# Nanobody substitutions against an MSMEG_0570 family protein

The target was a bacterial MSMEG_0570 family protein: MPDVLFDVRWPDGSTQSFYSPSLIVKDYFEAGAQYSLDDFLARTRECMTIADERVRAKYGIGCSESAMTLAGVEYGVRRFTARADAGEPDPGAGKVTVERFRSWGAPPA

The starting nanobody, numbered sequentially along the chain, was: QLQLVESGGGLVQAGGSMRLSCAASRNTDGYIVGWHRQAPGKQRELVAKIFSFRTVYADSVKGRFTISRDNTKNTVYLQMNSLKVEDTAVYYCAAYDINTGEEYWGQGTQVTVSS

All structures and binding effects described here were predicted by computation, and none was measured in an experiment.

## G34M

The first design put methionine in place of Gly34, a CDR1 residue that only grazed the target's Trp104. It ranked far lower than the starting nanobody, which remained the running best. No reliable binding arrangement was predicted, possibly because a long side chain intruded on space that the tryptophan needed.

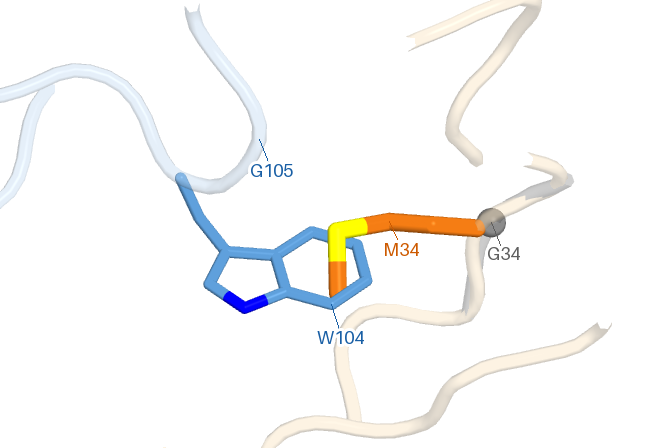
G34M is overlaid on the earlier pose near target Trp104 and Gly105, with the old residue in gray, the new one in orange and target residues in blue. Each close-up shows one of several predicted models, with close polar atoms joined by dashes; the text follows the consensus of the predictions, so the two can differ.

## Y96N

Tyr96 in CDR3, which lay against the target's Leu5 and Trp104, was changed to asparagine. The predicted effect was strongly negative, and the substitution was dropped. The nanobody could no longer be placed with confidence. A small polar amide was probably a poor replacement for a ring covering hydrophobic side chains.

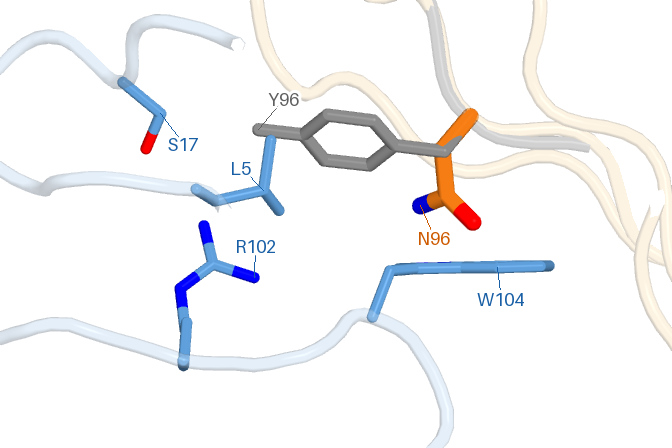
Y96N is overlaid on the earlier pose beside target Leu5, Ser17, Arg102 and Trp104.

## K49M

Lys49 in CDR2 formed a salt bridge with the target's Asp3 and leaned on its Trp104. Replacing it with methionine was expected to hurt badly, so lysine stayed. The modelled complex was too uncertain to interpret, but methionine offers a similar length without the charge, which suggested that Asp3 needed a polar partner.

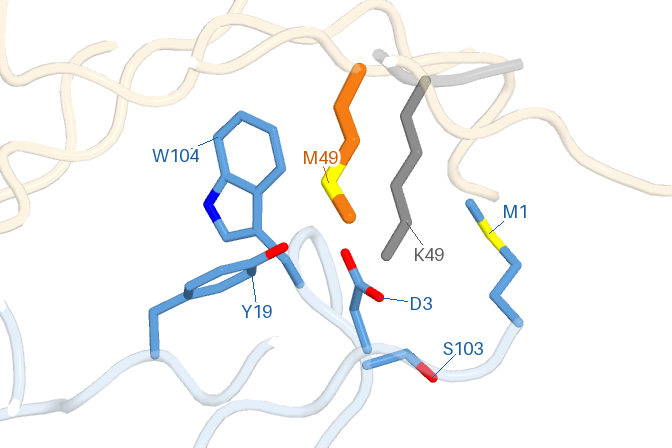
K49M is shown with nearby target residues, including Asp3, Tyr19 and Trp104.

## E103L

Leucine replaced Glu103, a CDR3 residue that both touched and hydrogen-bonded to the target's Trp104. This design ranked far lower than the running best and was set aside. It had no dependable pose, perhaps because leucine could supply the packing but none of the carboxylate's polar interactions.

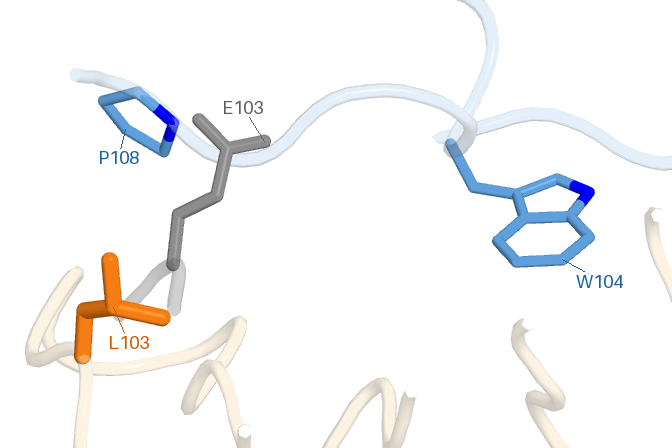
E103L appears alongside target Trp104 and Pro108.

## F51Y

Phe51 in CDR2 rested against the target's Glu65, and changing it to tyrosine added a hydroxyl to the ring. The predicted effect was negative, leaving the running best unchanged. Tyr51 still met Glu65 and also reached target Tyr19, but the binder's Arg54 lost its salt bridge to Glu65, and its Ile98 came away from target Met68. The longer side chain may have gained its contact at its neighbours' expense.

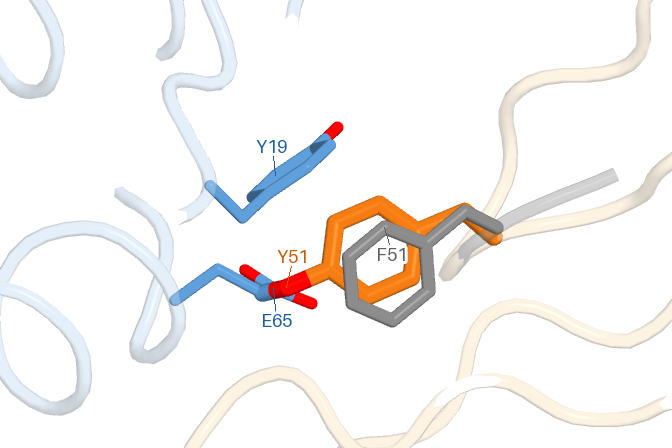
F51Y is shown with target Tyr19 and Glu65.

## E103K

This substitution reversed the charge of the binder's Glu103, the hydrogen-bond partner of target Trp104. It was expected to hurt severely and was not kept. No trustworthy arrangement of the chains emerged. Lysine's ammonium group cannot accept a hydrogen bond, so this result, like that for leucine, pointed to a preference for the carboxylate.

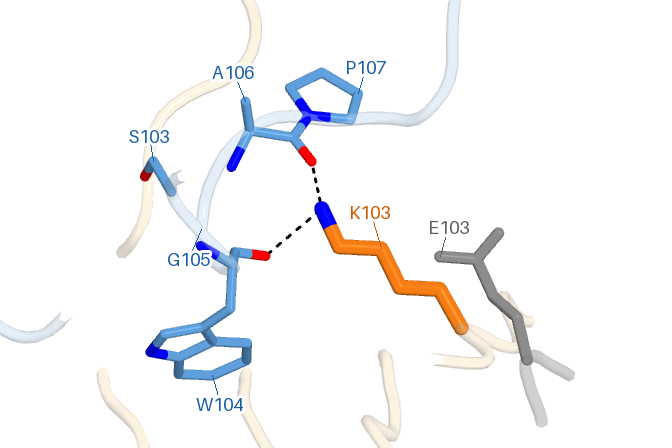
E103K is drawn beside the target stretch from Ser103 to Pro107.

## Y96F

Phenylalanine removed just the hydroxyl from the binder's Tyr96, whose ring sat against target Leu5 and Trp104. The design ranked far higher and became the running best.

Phe96 kept those contacts and added target Ser17 and Tyr19. Nearby, the binder's Asn99 gained a backbone hydrogen bond to target Gln16, while its Ile98 lost touch with Tyr19. Taken with Y96N, this suggested that the site favored a nonpolar ring. Burying a hydroxyl without a good partner is costly, and removing it may have let CDR3 settle more comfortably.

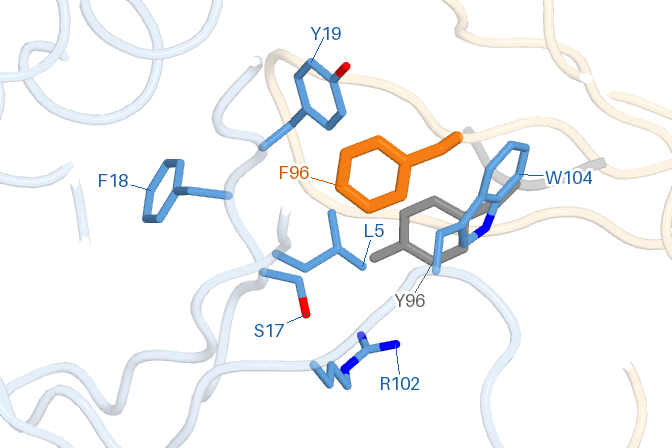
Y96F is shown among target residues including Leu5, Ser17, Tyr19 and Trp104.

## N99L

With Y96F in place, leucine replaced Asn99 in CDR3, which made the backbone hydrogen bond to target Gln16. The predicted effect was about neutral, and asparagine was retained. Leu99 preserved the bond, as one would expect of a main-chain interaction, and added contact with target Met68. That extra hydrophobic contact apparently brought little net benefit.

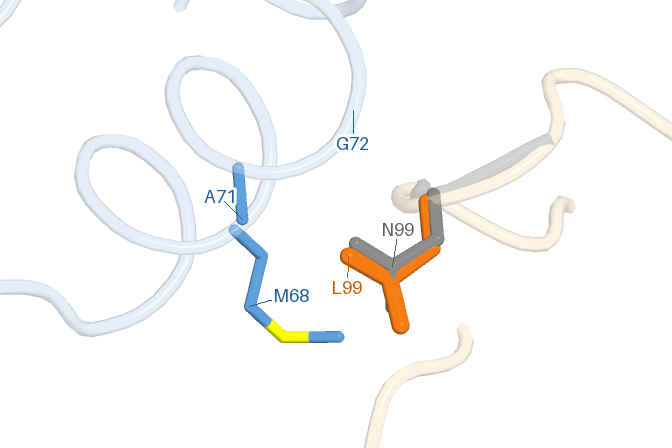
N99L appears near target Met68, Ala71 and Gly72.

## E103Y

In the running best, the binder's Glu103 formed a salt bridge with target Arg102 and a hydrogen bond with Trp104. Substituting tyrosine had a strongly negative predicted effect, so glutamate stayed.

Tyr103 lay against target Trp104 and hydrogen-bonded to both it and the Gly105 backbone. The binder's His36 also reached Gly105, while its Ala94 lost contact with Trp104. These interactions evidently did not compensate. Leucine, lysine and tyrosine all removed the negative charge, which seemed the simplest shared explanation.

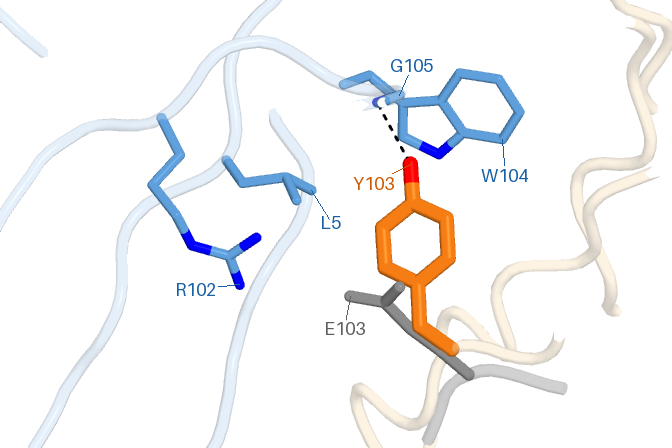
E103Y is shown with target Leu5, Arg102, Trp104 and Gly105.

## G101N

Gly101 in CDR3, which only brushed the target's Gln16 and Ser17, became asparagine. The design ranked far lower and was discarded. Asn101 hydrogen-bonded to Ser17, but the nanobody shifted on the target. Its Leu46 left target Trp104, and its Phe51 traded target Ser64 and Met68 for Tyr19. Glycine probably allowed a close approach or a loop conformation that asparagine could not match.

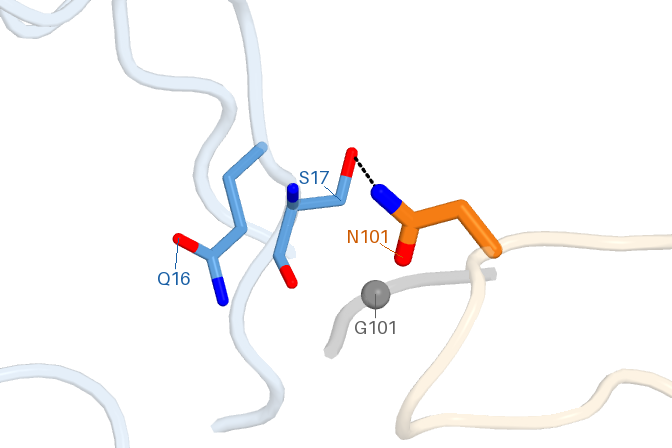
G101N is drawn next to target Gln16 and Ser17.

## D97E

Asp97 in CDR3 had no persistent contact with the target, and glutamate lengthened it by a methylene group. The design ranked about level with the running best, so aspartate stayed. Glu97 found no lasting partner either, consistent with a conservative change outside the contact surface.

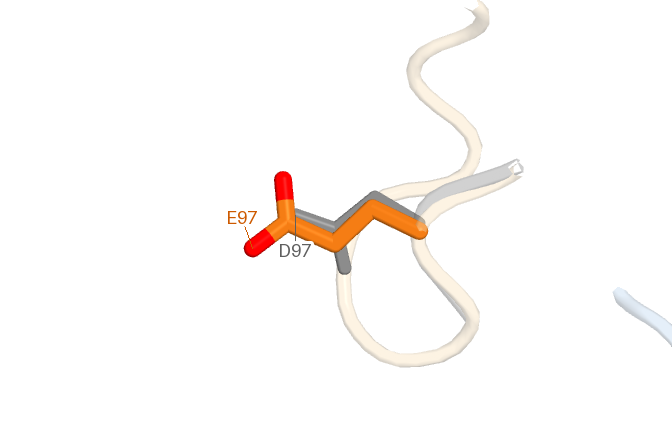
D97E is shown with no target residue close enough to draw.

## R54W

Tryptophan replaced Arg54 in CDR2, which lay along the target's Val55 and Tyr59 and formed a salt bridge with its Glu65. The substitution was expected to hurt greatly and was not carried forward. Trp54 instead contacted the target loop at Ile61, Gly62 and Cys63, and the binder's Leu46 picked up target Met1. Packing against the loop probably could not replace arginine's charge pairing and its fit against the helical residues.

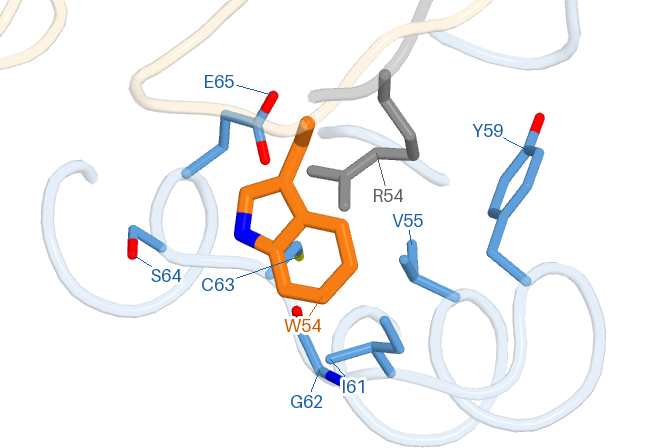
R54W appears with target Val55, Tyr59 and the stretch from Ile61 to Glu65.

## F51V

The binder's Phe51, now touching target Ser64, Glu65 and Met68, was cut down to valine. The predicted effect was positive, making F51V+Y96F the running best.

Val51 contacted target Tyr19 and Glu65. The binder's Arg54 gained a hydrogen bond to Tyr19, its Phe53 met target Tyr59, and its His36 reached target Gly105. In exchange, CDR3 gave up the contacts of Phe96, Ile98 and Asn99 with target Tyr19, Thr69 and Gln16, respectively. Since the larger tyrosine had ranked lower on the starting background, less bulk here may have helped the rest of CDR2 seat itself.

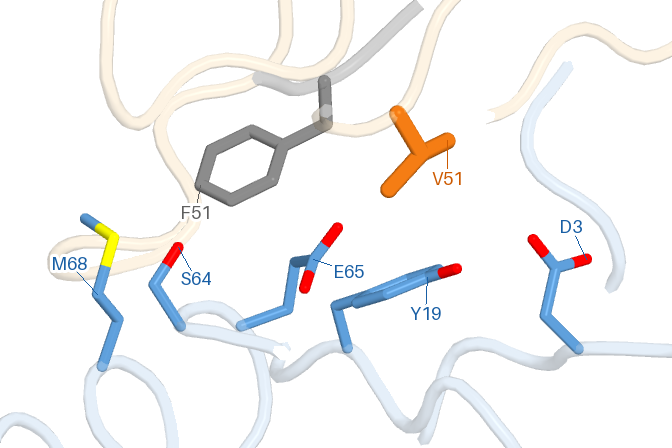
F51V is shown with target Asp3, Tyr19, Ser64, Glu65 and Met68.

## K49N

Asparagine replaced the binder's Lys49, still paired with target Asp3 and lying against Trp104. This design ranked far lower, and lysine was retained. Asn49 touched Trp104 but no longer engaged Asp3. The binder's Glu103 gained a hydrogen bond to Trp104, yet its His36, Leu46 and Val51 lost contact with target Gly105, Trp104 and Tyr19, respectively. Although polar, asparagine was probably too short to reach the aspartate.

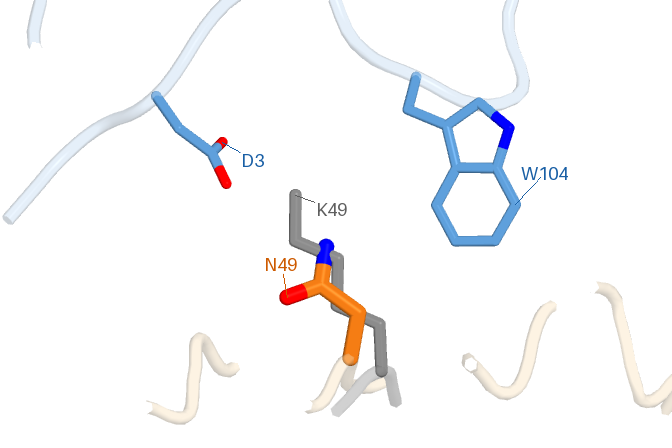
K49N is drawn beside target Asp3 and Trp104.

## K49Y

The same lysine, bridging to target Asp3 and flanking Trp104, was next changed to tyrosine. The predicted effect was roughly neutral, and the running best kept Lys49.

Tyr49 touched both target residues and hydrogen-bonded to Asp3. The binder's Glu103 exchanged its salt bridge with target Arg102 for a hydrogen bond to Trp104, while its Leu46 and Trp105 lost contact with target Trp104 and Gly105, respectively. Set beside methionine and asparagine, tyrosine suggested that reaching Asp3 with a polar group mattered more than positive charge itself.

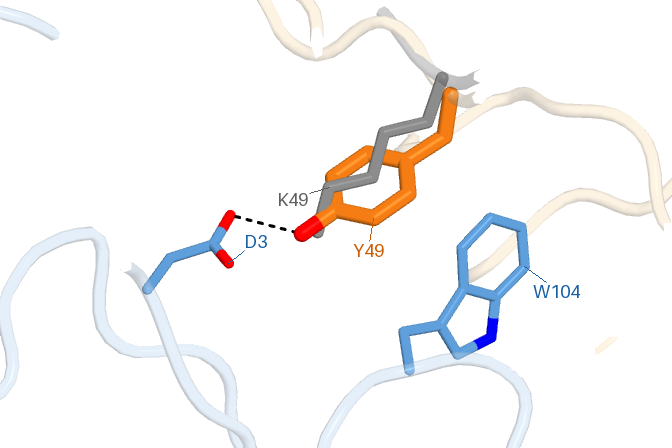
K49Y is drawn beside target Asp3 and Trp104.

## V56T

Val56 in CDR2, which made no sustained contact with the target, became threonine, a polar residue of similar shape. The substitution was expected to help and joined the running best.

Thr56 had no stable target partner either. Elsewhere, the binder's Glu103 gained a hydrogen bond to target Trp104 and lost its salt bridge to Arg102, and the binder's His36 and Trp105 came away from target Gly105. These contacts did not clearly explain the improvement.

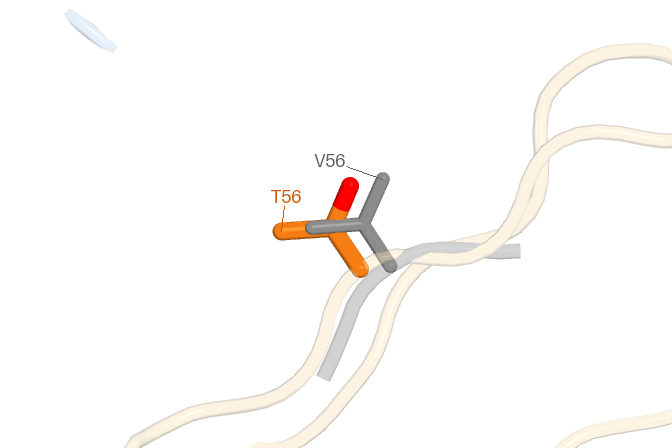
V56T is shown with no target residue near enough to include.

## F51V+V56T+Y96F

The best design overall had this sequence: QLQLVESGGGLVQAGGSMRLSCAASRNTDGYIVGWHRQAPGKQRELVAKIVSFRTTYADSVKGRFTISRDNTKNTVYLQMNSLKVEDTAVYYCAAFDINTGEEYWGQGTQVTVSS

It ranked far higher than the starting nanobody, and its interface was predicted with confidence. Y96F gave the largest step, with F51V and V56T each adding a further gain.

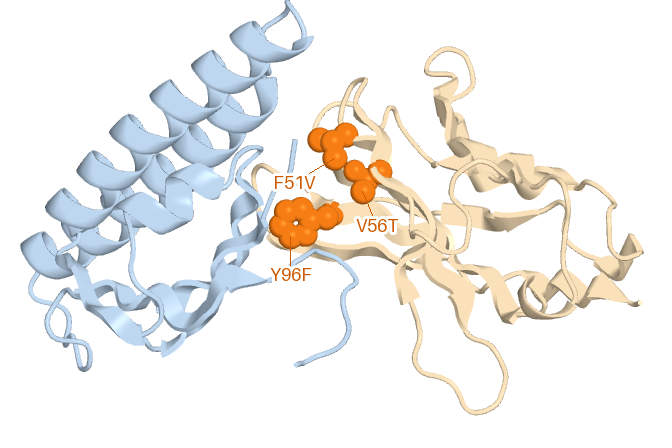
The whole final complex is shown with the target in pale blue, the binder in pale orange and the side chains of F51V+V56T+Y96F as orange spheres.

## What the predictions favored

The predictions favored a binder that enclosed the target's Trp104, here using Ile32, His36, Leu46, Lys49, Ala94, Phe96 and Glu103. Binder position 96 did best with a nonpolar aromatic ring, which also covered target Leu5 and Ser17. Position 49 called for a long side chain able to bond with target Asp3, either lysine or tyrosine. At position 103, glutamate far outranked every alternative tried.

Around the target's Tyr19, Tyr59, Ile61, Glu65 and Met68, the preferred binder combined a compact Val51, hydrophobic packing from Phe53 and Ile98, and an Arg54 salt bridge to Glu65. Threonine was favored over valine at binder position 56, while positions 97 and 99 tolerated the substitutions tried.

The predictions argued against enlarging the binder's Gly34 or Gly101, placing polar groups at 96, adding bulk at 51, replacing Glu103 or Arg54, or leaving target Asp3 without a partner. New contacts were a poor guide on their own, as several designs gained them, disturbed established interactions and ranked lower.